# Shaping a minibinder against a protein E-like domain

Our target was a protein from unclassified Rhodocyclales that contains a surface-adhesin protein E-like domain. The site was a face of beta strands, with aromatic and aliphatic side chains surrounding a glutamate, and loops and further charges at the rim.

Target sequence: MRKAILMVLLTAMCSRAMADWVAIDDASYGRTYVNPGTISKSGELVKVWELIDLKQSREHEGKSFFSFTSEVEYDCVRKTFQVLNTAGLTEHMAKGEVIAGGAGPRQWRPVTGGTAAERSWRFVCGKK

Starting binder, 70 residues: MESPAFEGLSEEELMRLWEKAKARAEEEVDRMIKEGGLNESPGELDYFRSKLVIMFGFEYQEKDAKRLKQ

Co-folded model of the target and the binder:
């Protein structure tokens, strides 16, 4: 009786915690994830939140950060991307405090083959 | 997240701030390469840099905006 209730609660907690980020790449600087629950399509354009989890911390203004989250927009036809927002966080996996971030300059860039951007582009443009 | 940091700057001032942020991102990537922890294609570095630029843009914009408003 009590074990069934506990297992249901633990399962729900684990499912919620693990459902936000899907790993798509592992580069020398860190591992890149996408959040499928944030995918938003509008015509040829798709927005998604991504996470880069750094292998080594970096410093900015004397503060350490271990991860970035970014809102990225992909053009599924032109195969380009632009970064709309970024936030740097003090802990791995978007945990801790935001130390810097904001809106980007809205510049379209090519999605280059063999990169995390290409893997994210394939993922959000329907190439799962 | 809202970012009002760009209000009150002319287009020219904003371009200078982004140029500074881009240069800072290049420096960080160069430092990571020298440390031996970053060995990626140019396209991968461009993807990574495009996110770092925004991080560093807030630092430069905030400082410059305060100086220009005083």

The binder laid its second helix across this face, while its first helix and the connecting loop met the rim. Every structure and binding verdict here was computed, not measured. A script chose each swap and made it on the best design so far, which we will call the incumbent.

## M55Y

We began with M55Y, whose predicted binding was weaker than the starting design's. Binder Met55 had nestled among target Phe65, Phe68, Gly88 and Ala100. Tyrosine kept those neighbors and added Ile99, but elsewhere binder Asn39 lost its backbone hydrogen bond to target Ser28. Perhaps the rigid ring nudged the binder out of place. Methionine stayed.

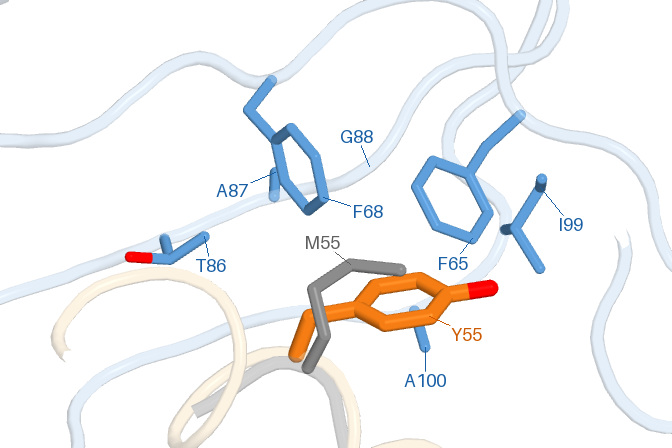
M55Y near target Phe65, Phe68 and Ile99, with the old side chain gray, the new orange and target residues blue. Throughout, dashed lines are the polar contacts of just the one model drawn; a bond that most other predictions lack is treated as absent in the text.

## E44K

With E44K present, the binder's modeled hold loosened. Binder Glu44 had sat near the like charge of target Asp25, hydrogen-bonding to Tyr29 and the Ala116 backbone. Lysine made a salt bridge with Asp25 but surrendered those bonds. Apparently, reversing the charge did not suit this spot, and the mutant was dropped.

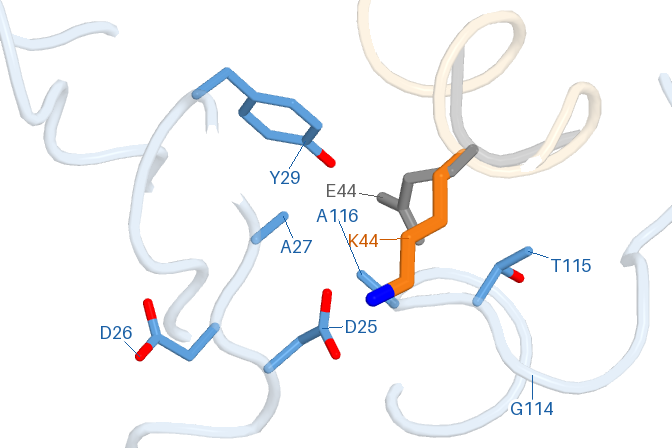
E44K beside target Asp25, Tyr29 and Ala116.

## E44Q

The predicted consequence of E44Q was strengthened binding. Glutamine kept glutamate's hydrogen bonds to target Tyr29 and Ala116 and added another to Asp25. The likely benefit was removing a repulsive charge while keeping nearly the same shape. This mutant became the incumbent.

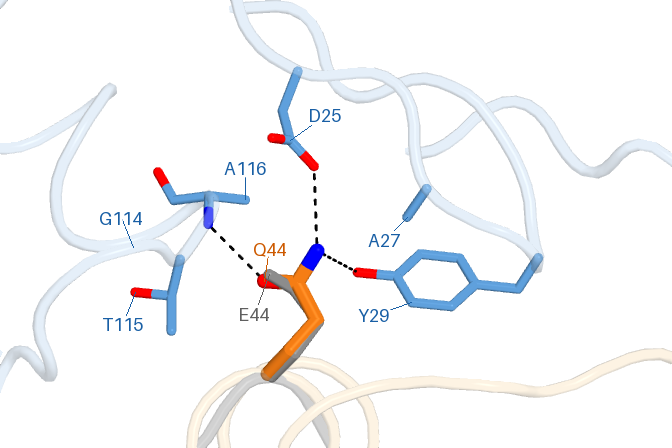
E44Q beside target Asp25, Tyr29 and Ala116.

## G36A

Here the binder carrying G36A far outperformed the incumbent in predicted binding. Gly36, in the binder's first helix, had no steady target contact, and alanine only grazed target Arg58, so direct contact did not explain the gain.

Elsewhere, binder Glu28 and Glu35 lost their salt bridges to Arg58. Binder Glu28 and Lys22 now hydrogen-bonded to target His60 and Gln107 respectively, and binder Arg24 traded a bond to the target's Glu59 backbone for a salt bridge with Glu61. Alanine favors helices more than glycine does, so it may have steadied and reseated this one. The swap was carried forward with E44Q.

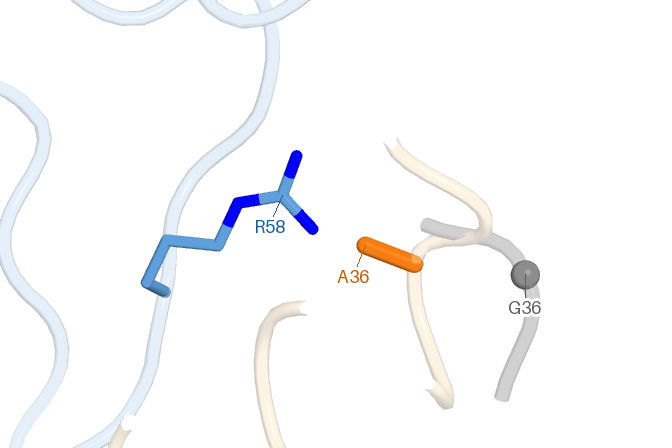
G36A near target Arg58, with the old binder laid onto the new pose.

## F58Y

Swapping in F58Y left an equally good binder, by prediction. Either ring rested against target Gly101, Gly102 and Ala103, and the added hydroxyl found no partner. The incumbent stayed, as it did after any tie.

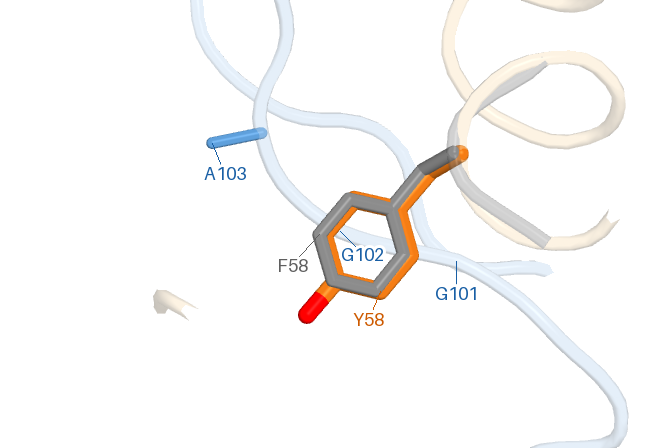
F58Y against target Gly101, Gly102 and Ala103.

## E59H

For the E59H mutant, computed binding was on par with the incumbent's. Histidine preserved glutamate's hydrogen bond to target His60 and also leaned against His60 and Glu61, without evident reward.

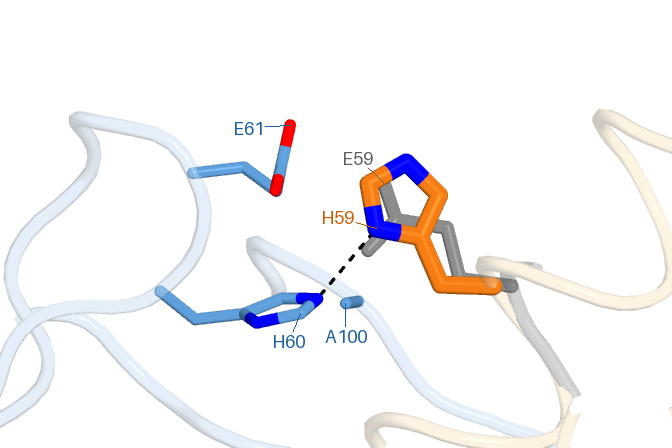
E59H beside target His60 and Glu61.

## N39H

With N39H in place, the predicted grip held. Asparagine and histidine alike merely brushed target Ser28, suggesting that this side chain in the binder's loop contributed little.

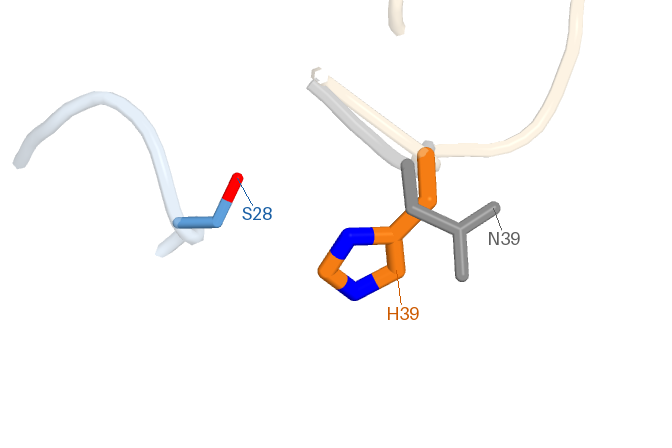
N39H near target Ser28.

## K51W

The consequence of K51W was greatly weakened binding in the model. Lys51, in the middle of the binder's second helix, had reached past target Phe68, Ser70 and Val83 to form a salt bridge with Glu50. Tryptophan spread onto target Leu51, Ile52, Thr69 and Val72, but lost that bridge. It probably covered Glu50 without balancing its charge, and its bulk may have added strain. Lysine stayed.

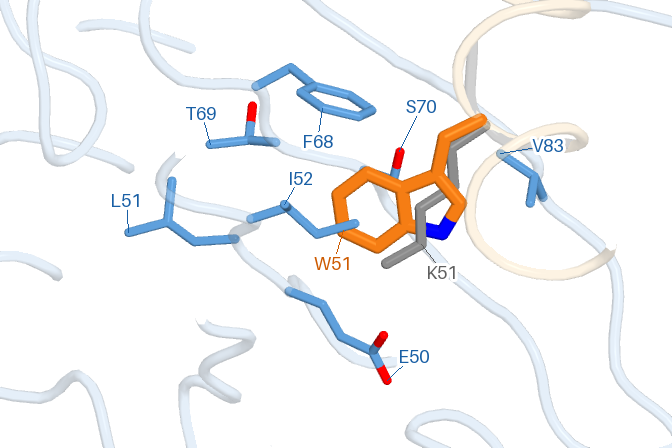
K51W among target Glu50, Ile52, Phe68 and Ser70.

## M32I

The binder carrying M32I matched the incumbent in predicted binding. From the first helix, either side chain lay against target Arg58, so branching seemed to be tolerated.

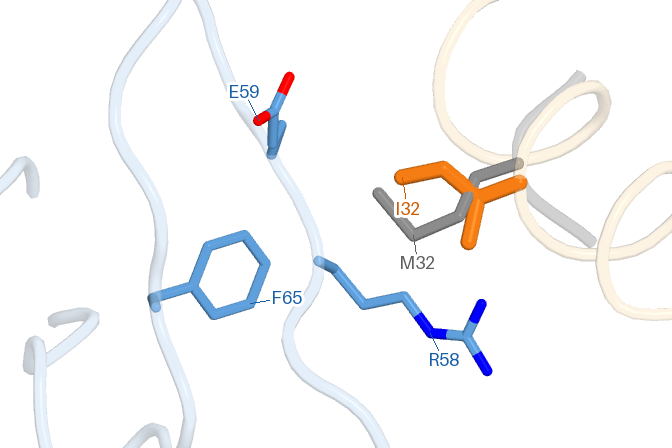
M32I near target Arg58, Glu59 and Phe65.

## I54L

Introducing I54L left expected binding about the same. Leucine kept isoleucine's contacts with target Val83, Asn85, Ala103 and Gly104, exchanging Thr86 for Leu84. Either isomer apparently covered this patch adequately.

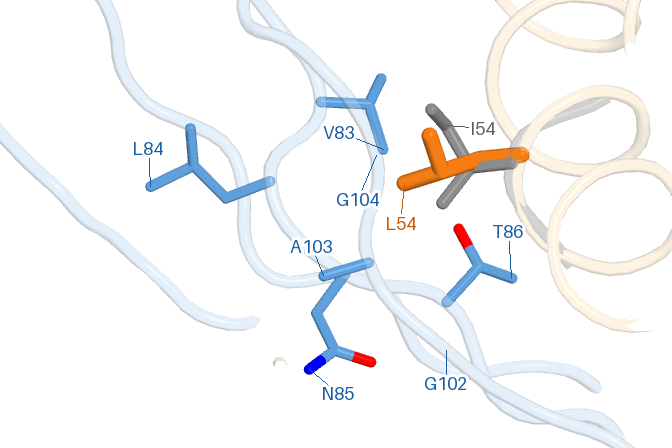
I54L over target Val83, Leu84, Asn85 and Thr86.

## F56M

Next came F56M, with modeled binding level with the incumbent's. Binder Phe56 had touched target His60 and Phe65, whereas methionine reached only His60. Neighboring binder Met55 also slipped away from target Gly88 and Ile99. The contacts did not explain why these losses cost so little.

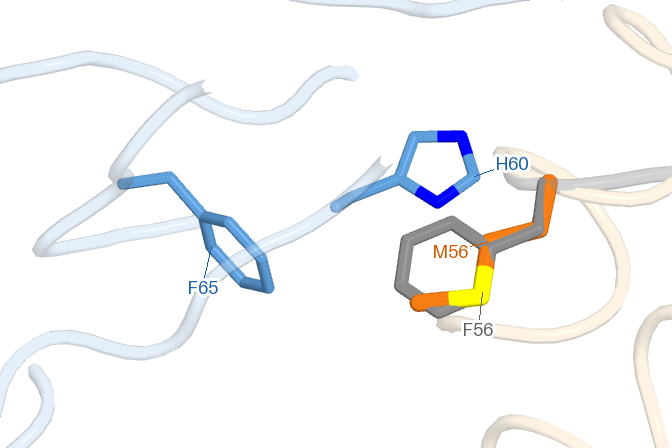
F56M beside target His60 and Phe65.

## L38F

Given L38F, the binder's computed hold remained steady. Leu38, in the binder's loop, had rested on target Tyr29. Phenylalanine also reached Ser28 and Arg58, but covering more of the rim seemed to add little.

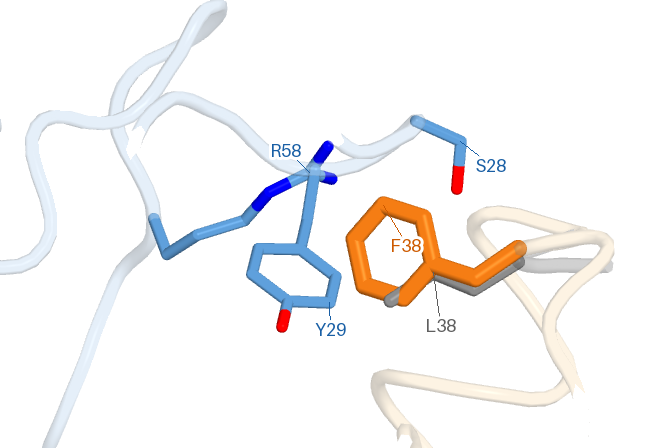
L38F among target Ser28, Tyr29 and Arg58.

## K63R

The predicted result of K63R was preserved binding. Arginine, like lysine, formed a salt bridge with target Glu61, so either positive side chain appeared to serve.

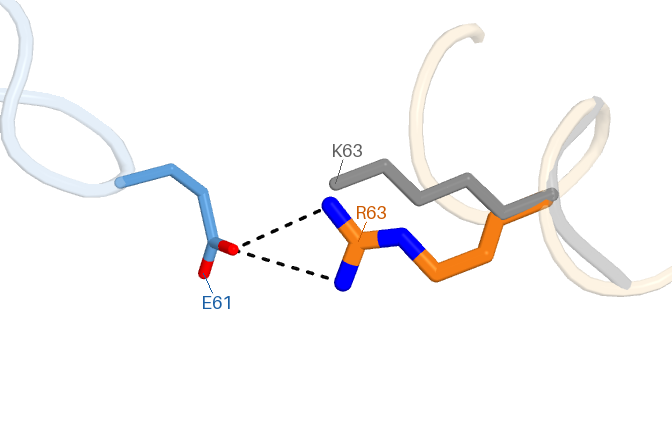
K63R beside target Glu61.

## Q44A

The mutant bearing Q44A equaled the incumbent in modeled binding. Alanine gave up glutamine's hydrogen bonds to target Asp25 and Ala116 and only skimmed Tyr29 and Thr115. Recall that glutamine had beaten glutamate, and lysine had lost to it. Together, these mutants suggested that neutrality mattered more here than hydrogen bonding, although only alanine was introduced after G36A.

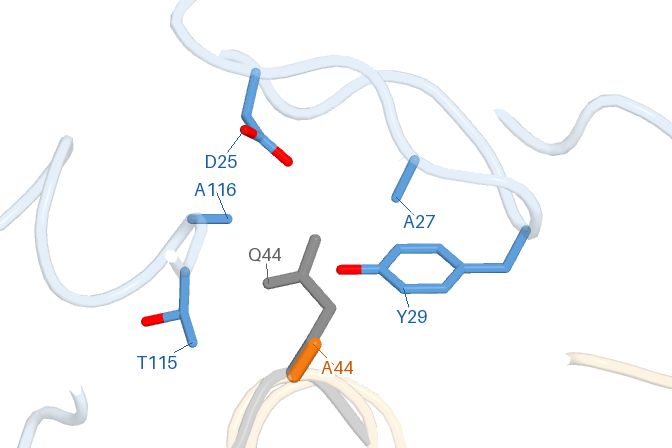
Q44A near target Asp25, Tyr29 and Thr115.

## E28N

Swapping in E28N made the binder neither stronger nor weaker in prediction. Asparagine lost glutamate's hydrogen bond to target His60 and scarcely reached Glu61. Binder Met55 and Glu59 settled against His60, possibly compensating.

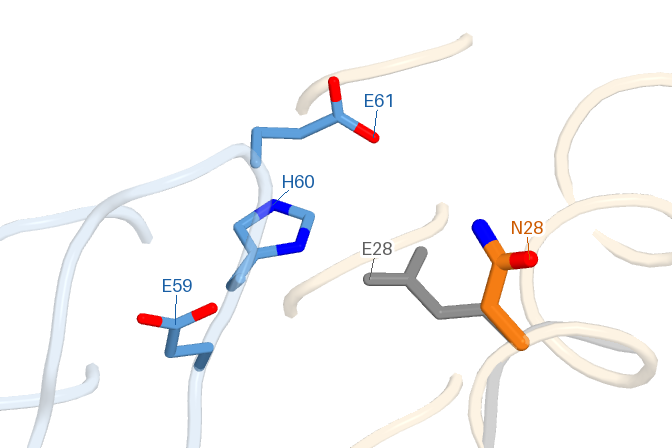
E28N near target Glu59, His60 and Glu61.

## G43A

As for G43A, its predicted binding was comparable to the incumbent's. Gly43, early in the binder's second helix, had lightly touched target Thr112 and Thr115. Alanine met Thr112 more fully, while binder Gln44 drew away from Thr115, perhaps an even trade.

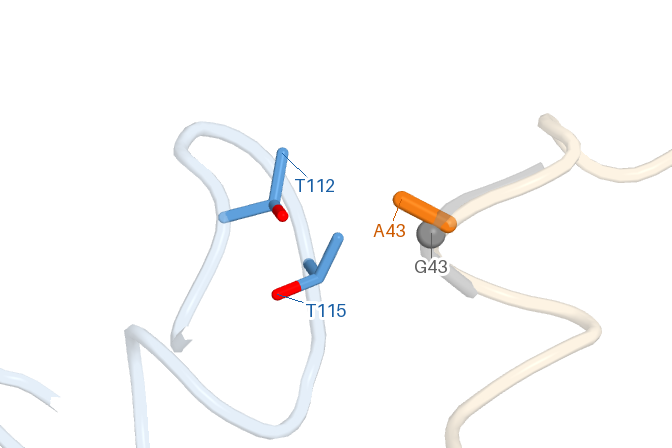
G43A beside target Thr112 and Thr115.

## What this target wants from a binder

The best design overall was E44Q/G36A, predicted to bind far better than the start, with a confidently modeled interface.

Final sequence: MESPAFEGLSEEELMRLWEKAKARAEEEVDRMIKEAGLNESPGQLDYFRSKLVIMFGFEYQEKDAKRLKQ

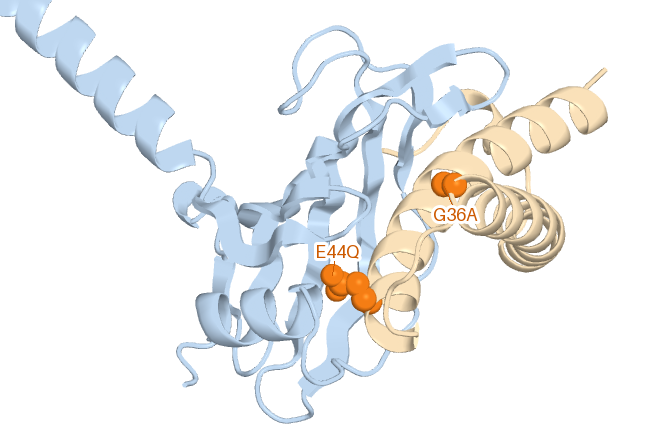
The final complex, with the target pale blue, the binder pale orange and the E44Q/G36A side chains as orange spheres.

The binder's second helix carried the interface. There the predictions favored Lys51 opposite target Glu50, flexible Met55 beside target Phe65, and an uncharged residue at position 44 near target Asp25. Binder Tyr47, Phe48 and Leu52 covered the target's aromatic patches, and binder Asp46 paired with target Arg109, though none of these was varied. In the first helix, the predictions strongly favored alanine over glycine at position 36, probably for its effect on shape, while the same swap at 43 gained nothing.

Binder positions 32, 38, 54, 56 and 58 each accepted another largely hydrophobic side chain, 28, 39 and 59 another polar one, and 63 another positive one. What the predictions disfavored was tryptophan at 51, tyrosine at 55, and either charge tried at 44. On this face, a side chain's fit to the local chemistry appeared to matter more than how much of the target it touched.